Student: The target is a bacterial DNA-binding transcriptional regulator of the MarR family.

Target sequence: MVDPTVVHITKRLRQIARELDIHSKHIQETYKITVPQLICLREIHEYGPISLGALTKIVFLNSSTVTGIVDRLEKRNLVRRTRVSKDRRKIHVEITEDGVEFIKNAPTPLQDTFVKRLQQLSEEEVQAILWAIERLVQLLTSDAEGIPEQPVIPVAGGETPAAKPEEPQS

Starting minibinder: DDRFERHLRRFARHFRERLARYRRRLRRARRRMRRIIRRGGASRRDRRRYRRRRRRALRRFARDLYNILAIFVVELNQ

Predicted structure:
Amino acid sequence: MVDPTVVHITKRLRQIARELDIHSKHIQETYKITVPQLICLREIHEYGPISLGALTKIVFLNSSTVTGIVDRLEKRNLVRRTRVSKDRRKIHVEITEDGVEFIKNAPTPLQDTFVKRLQQLSEEEVQAILWAIERLVQLLTSDAEGIPEQPVIPVAGGETPAAKPEEPQS
Amino acid sequence: DDRFERHLRRFARHFRERLARYRRRLRRARRRMRRIIRRGGASRRDRRRYRRRRRRALRRFARDLYNILAIFVVELNQ
Repeated sequence: MVDPTVVHITKRLRQIARELDIHSKHIQETYKITVPQLICLREIHEYGPISLGALTKIVFLNSSTVTGIVDRLEKRNLVRRTRVSKDRRKIHVEITEDGVEFIKNAPTPLQDTFVKRLQQLSEEEVQAILWAIERLVQLLTSDAEGIPEQPVIPVAGGETPAAKPEEPQS
Repeated sequence: DDRFERHLRRFARHFRERLARYRRRLRRARRRMRRIIRRGGASRRDRRRYRRRRRRALRRFARDLYNILAIFVVELNQ
């Protein structure tokens, strides 16, 4: 007999994956761009001009994938490769005007909504979510022996810096 | 599955790295505020700046977390 709690957790994990997959397919069908490509484009917009090596360090993809993505973005004229100097090894990638316009018109409502809602949670709720993610990773990767004890949910109102004293001055 | 476990371990590494950065930013903000309090207390502006630093740190981490999750799902479906 399968524990109802295990069934419930598994159902919620599948729901999360499904929501991300639905959003990914919507982006792909509507804007003809994959989510990894959109991530790279947005990071190039924020940090460019940027080398492929530096870009790889700030996205969560391997080097060959990043190179392929930049090639595809360049073919679409959303980014361009530029030489910083006569040295061919100093090639940077920067966003084009078409790329800036693409970002303005391509919504990321799921990402923006997630970030906004996470910022609205109490500190206690955020810490509980972070603990749960760490725990799930440990359970799924054979790191179970180092699993920490369940968190003590921080008392409401976490530490707030004391107000400046209103001492009278002579 | 070796492929699933490889992707999950990459997710875990990225998650732990960004969680550590987030926690460091919170510690730095807290240390800065403690210094202000020791010097004579925190003004209303000091408390607003402290809260803004904490919110900005959380915003950056939340963006990273979403991107790590989104990439993990995409890689599993390849």

Tutor: All structures and binding changes here come from a computational model that scores predicted interfaces, not from measurement.

Student: What does N67D do? In the binder's second helix, N67 rests against the target's I39 and F60 and hydrogen-bonds to Q111.

Tutor: It is predicted to improve binding, so this mutant becomes the parent sequence. D67 leaves F60 but keeps I39 and Q111, and adds a salt bridge to the target's R42. The binder's R63 also gains a backbone hydrogen bond to Q111. Aspartate probably suits the site by adding charge near an arginine with little change in size.

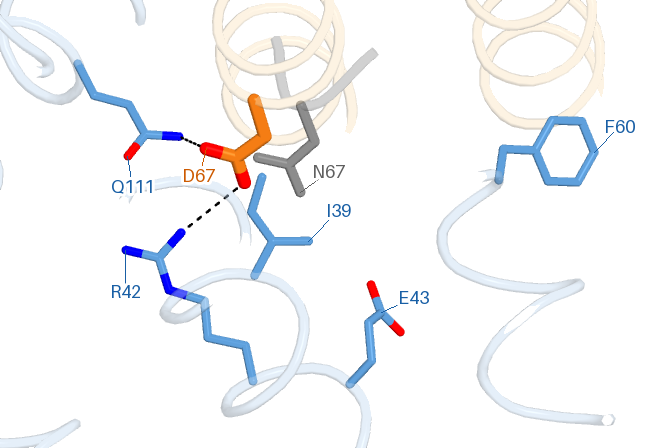
N67D beside target I39, R42, E43, F60 and Q111, with the old side chain gray, the new one orange and target residues blue. Dashes in these pictures mark polar contacts in a single prediction; the discussion ignores those that don't recur across predictions.

Student: What about L58H/R63W, in the same helix? L58 packs against the target's L118, Q119 and V126, and R63 has that bond to Q111.

Tutor: Predicted binding is greatly reduced. W63 keeps the bond and lies against Q111 and V115, but H58 retains only V126. A polar ring may fit this largely hydrophobic patch poorly, though either mutation could be responsible.

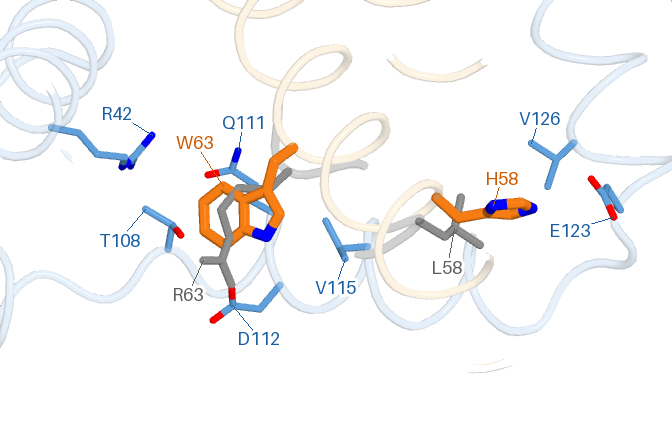
L58H/R63W with target Q111, V115, E123 and V126.

Student: And A12G? In the first helix, A12 touches the target's V137.

Tutor: The score is about level, so the parent sequence stays. Glycine only grazes V137, and the binder's R16 loses a salt bridge to E134, while its E5 meets S142. The alanine methyl appears to contribute little.

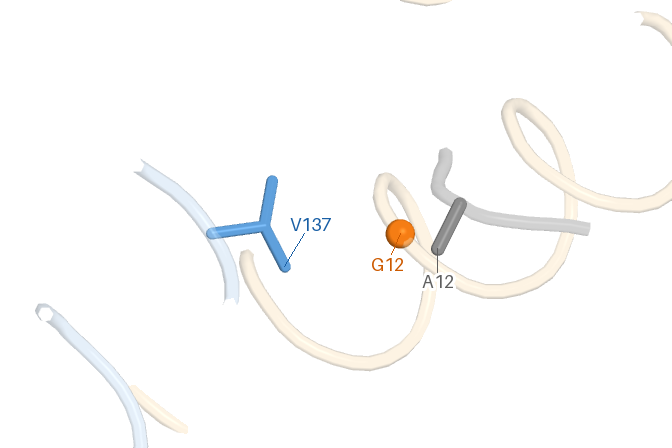
A12G next to target V137.

Student: How does R30L fare? R30, also in the first helix, has no consistent contact with the target.

Tutor: It is predicted to be harmless, but brings no gain and is not kept. Leucine just brushes the target's P161, so this position seems peripheral.

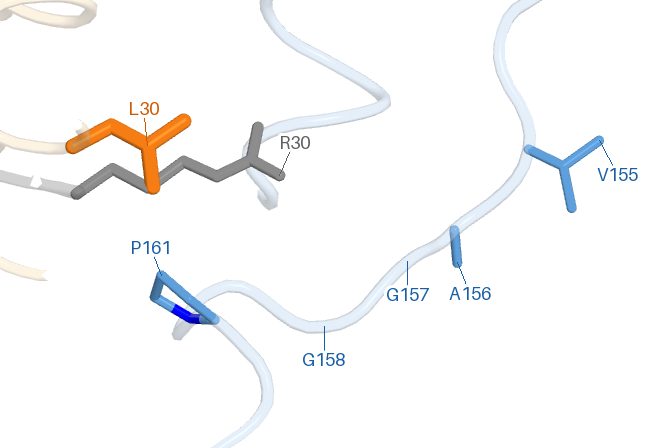
R30L near target residues V155 to G158 and P161.

Student: What happens with R13G/L58Y? R13, in the first helix, has no lasting target contact, and L58 sits on the L118, Q119 and V126 patch.

Tutor: This mutant is far inferior by the score. Y58 keeps those neighbors and hydrogen-bonds to the L118 backbone, but the binder shifts on the target. G13 makes no steady contact either. The tyrosine may force the shift, or glycine may loosen its helix; the pair cannot tell us which.

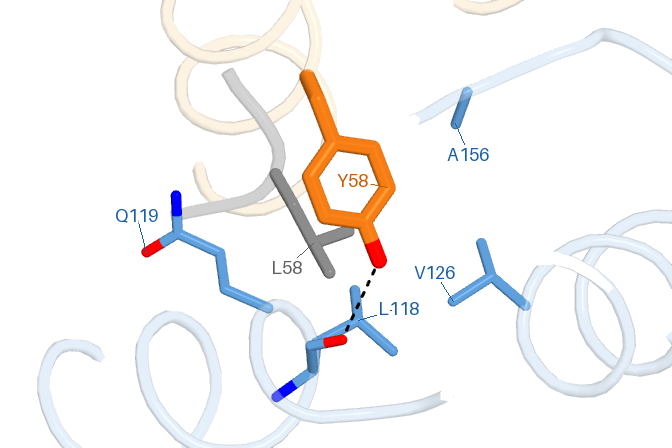
L58Y among target L118, Q119 and V126.

Student: And F61A/Y66L, in the second helix? F61 touches the target's L130, while Y66 lies among L20, L110, Q111 and F114.

Tutor: It is expected to be a much weaker binder. A61 loses L130, and L66 reaches only Q111 and F114. The first helix also gives up contacts with I133 and V137. Removing both rings probably leaves hydrophobic surface poorly covered, though their shares are unknown.

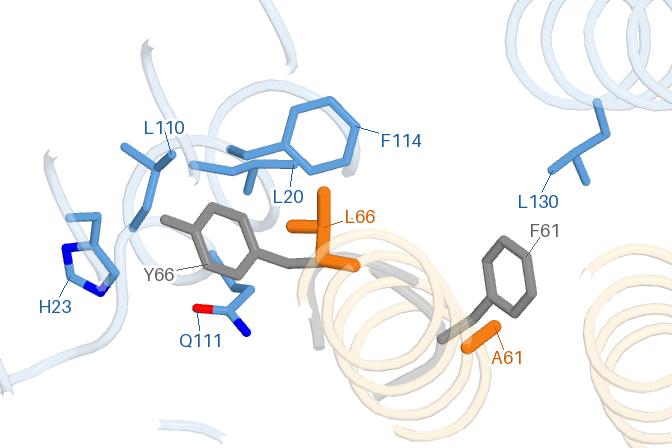
F61A/Y66L with target L20, L110, Q111, F114 and L130.

Student: What of R55S? R55, in the second helix, forms a backbone hydrogen bond with the target's Q119.

Tutor: Predicted binding is essentially unchanged, and the parent sequence stands. Serine preserves that bond and adds another to Q119. The long, positive side chain seems dispensable here.

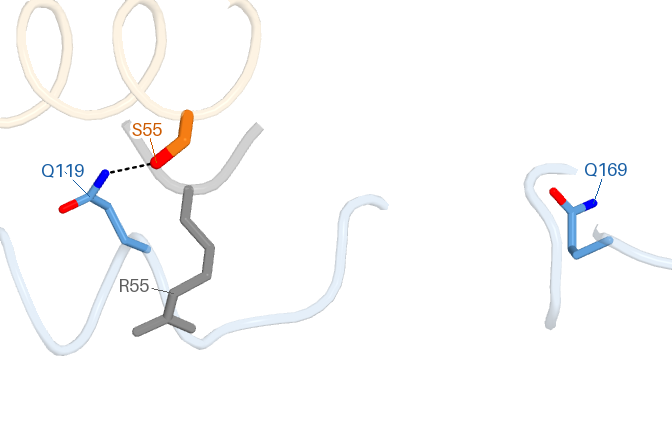
R55S with target Q119 and Q169.

Student: How about L65W? Further along that helix, L65 contacts the target's F114 and I133.

Tutor: That is predicted to impair binding. Tryptophan reaches L118, I129 and L130 as well, but the binder's F11 loses I133 and its A62 loses L118. The large ring probably crowds its neighbors, so touching more residues need not mean a better fit.

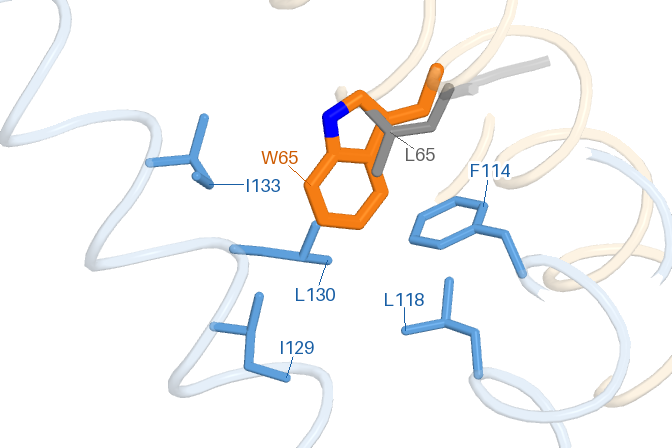
L65W among target F114, L118, I129, L130 and I133.

Student: And Y66F, at the tyrosine lying among the target's L20, L110, Q111 and F114?

Tutor: The mutant is superior by the score and becomes the parent sequence. F66 keeps all those contacts and adds H23. The hydroxyl had no evident hydrogen-bond partner on the target, so a plain ring likely suits this mostly nonpolar pocket better. The binder's D67 loses its salt bridge to R42, which suggests that bridge is not essential.

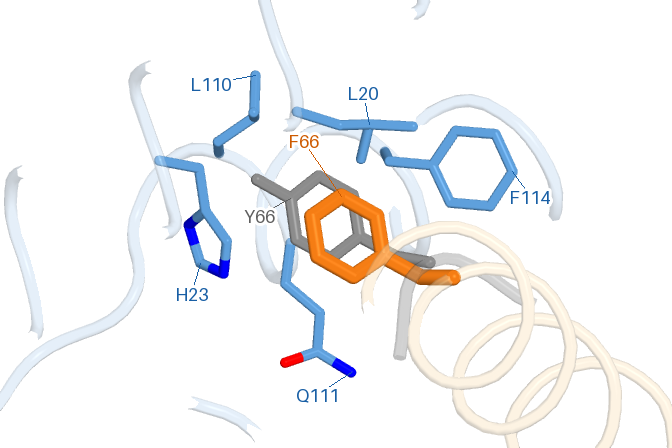
Y66F with target L20, H23, L110, Q111 and F114.

Student: What does R55D/R60A give? R55 has its backbone bond to Q119. The binder's R60, in the same helix, forms salt bridges with the target's E43 and E46 and a hydrogen bond with Y47.

Tutor: Predicted binding is reduced. D55 keeps the backbone bond and D67 regains R42, but A60 loses all of the arginine's partners. Since position 55 tolerated serine, leaving that acidic patch unpaired is the likelier cause, although aspartate at 55 is not tested alone.

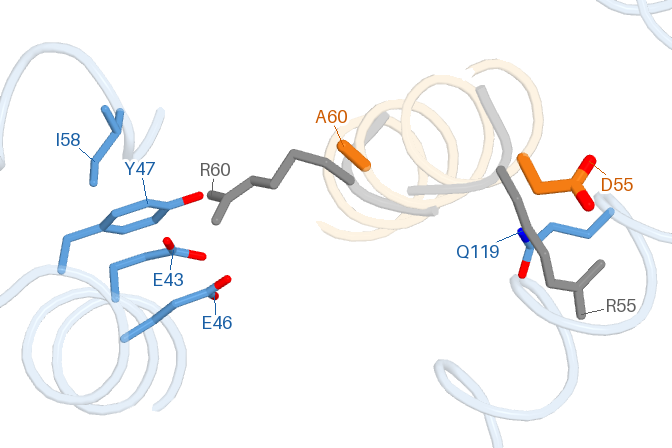
R55D/R60A with target E43, E46, Y47 and Q119.

Student: And R16Y/R18F, in the first helix? R16 forms a salt bridge with the target's E134. R18 rests on F60 and hydrogen-bonds to the backbone of K57 and I58.

Tutor: The pair is predicted to be harmful. Y16 lies against E134, V137 and A144, and F18 against F60 and L130, but the salt bridge and hydrogen bonds are gone. The added packing apparently fails to compensate, though neither mutation can be singled out.

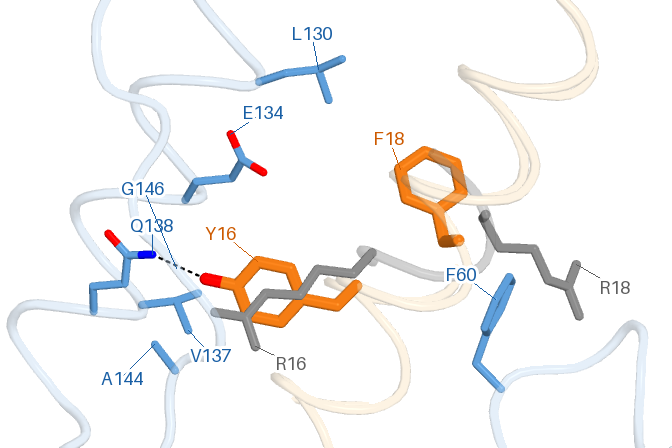
R16Y/R18F near target F60, L130, E134, V137 and A144.

Student: What about R18A/L58F? R18 has those same contacts, and L58 still sits on the target's L118, Q119 and V126.

Tutor: It scores much like the parent sequence, which stays. A18 loses the hydrogen bonds but still touches the target's F60, now joined by the binder's E17 and R21. F58 keeps leucine's partners. Unless the effects cancel, R18's bonds are dispensable and position 58 accepts a nonpolar ring, so size alone would not explain the histidine and tyrosine mutants.

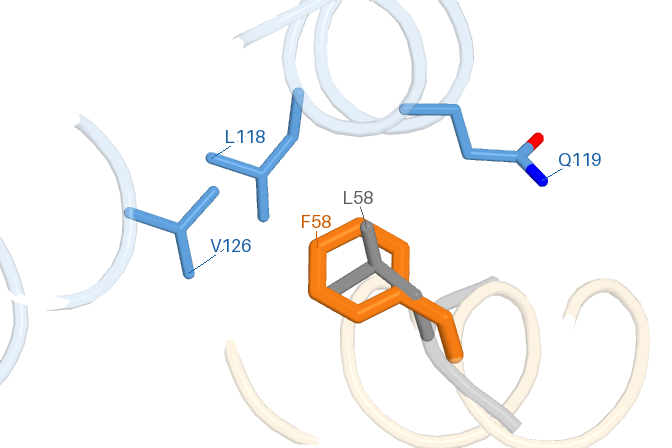
L58F against target L118, Q119 and V126.

Student: How does F15L turn out? F15, in the first helix, packs against the target's L130 and I133.

Tutor: This mutant is expected to be a weaker binder. Leucine holds I133 but misses L130, and the binder's L58 loses L118. The ring's reach seems necessary to span this hydrophobic surface.

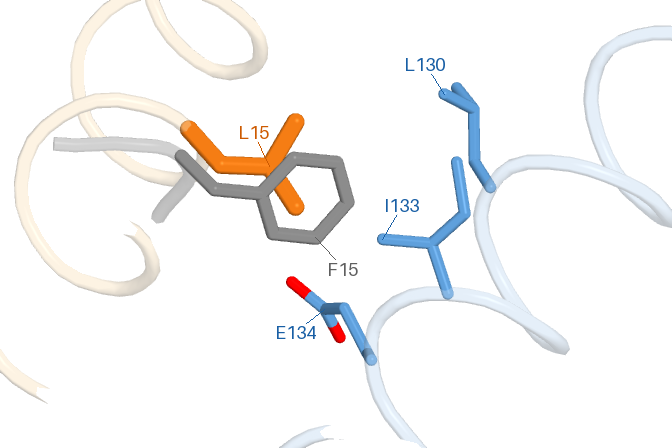
F15L with target L130, I133 and E134.

Student: And E5Q/A62G? Near the start of the first helix, E5 touches the target's T141. In the second, A62 contacts V115 and L118.

Tutor: Predicted binding is improved, and both mutations enter the parent sequence. Q5 touches T141 and S142 and hydrogen-bonds to the backbone of L140 and S142, as well as the S142 side chain. G62 only skims F114, V115 and L118. An amide can donate hydrogen bonds to backbone carbonyls where a carboxylate cannot, a plausible reason for the gain, but glycine may contribute too.

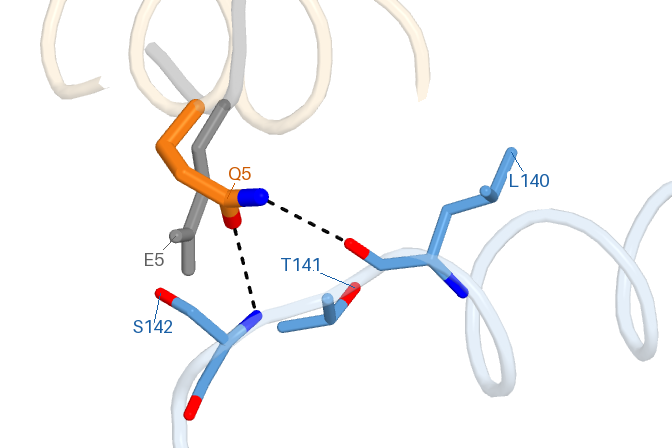
E5Q beside target L140, T141 and S142.

Student: What happens with L19A/R23N, in the first helix? L19 touches the target's L130, and R23 hydrogen-bonds to Q127.

Tutor: Together they are predicted to be helpful, giving a new parent sequence. Both smaller residues keep their partners. The binder's Y22 now packs against and hydrogen-bonds to E123, and A12 regains contact with V137. Trimming may let the helix settle more closely, though the credit cannot be divided.

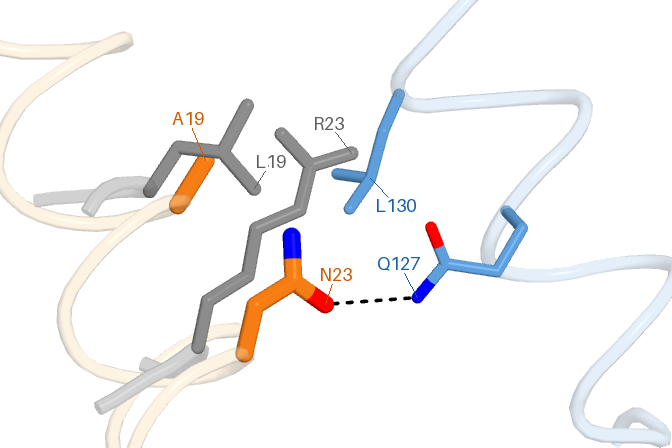
L19A/R23N with target Q127 and L130.

Student: And E17K? E17, in that helix too, has no stable target contact.

Tutor: Predicted binding is about the same, so it is not adopted. Lysine makes only a glancing contact with the target's K57, and charge seems to matter little at this edge.

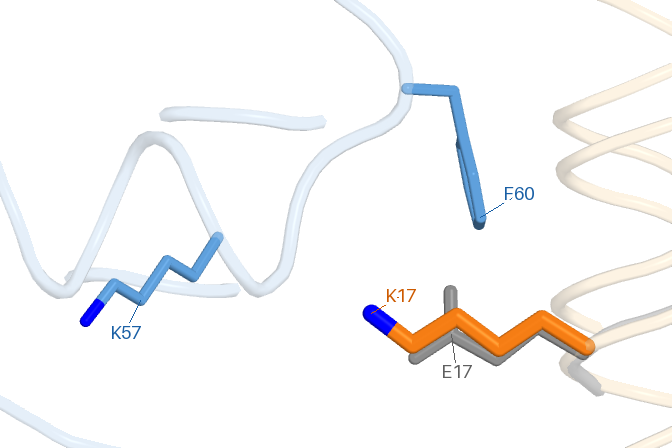
E17K near target K57 and F60.

Student: Which design is best overall?

Tutor: The one carrying E5Q/L19A/R23N/A62G/Y66F/N67D. It is far superior to the start by the score, and its interface is predicted with confidence.

Final sequence: DDRFQRHLRRFARHFRERAARYNRRLRRARRRMRRIIRRGGASRRDRRRYRRRRRRALRRFGRDLFDILAIFVVELNQ

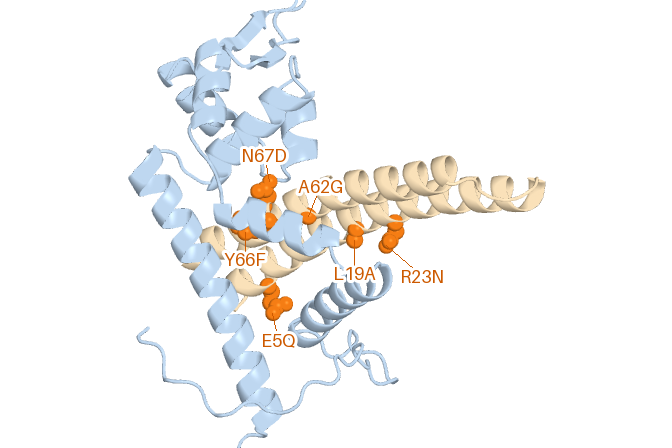
The final complex, with the target pale blue, the binder pale orange and side chains that differ from the start as orange spheres.

Student: So what does this target want from a binder?

Tutor: The predictions favor a well-fitted hydrophobic core. On the binder, that means phenylalanine at 15 against the target's L130 and I133, phenylalanine at 66 in the pocket of L20, L110 and F114, and leucine at 65 against F114 and I133. Leucine or phenylalanine at 58 covers L118 and V126, and F61 adds to the cover on L130.

Around that core, they favor aspartate at 67 by the target's Q111. With evidence only from paired mutations, they also favor arginine at 60 facing E43 and E46, arginine at 16 facing E134, glutamine at 5 by S142, small residues at 19 and 62, and asparagine at 23 by Q127. Binder positions 12, 17, 30 and 55 tolerate the changes tried.

They argue against tryptophan at 65 and leucine at 15 and, less certainly, against polar rings at 58, shrinking 61 and 66 together, or removing the arginines that pair with the target's glutamates.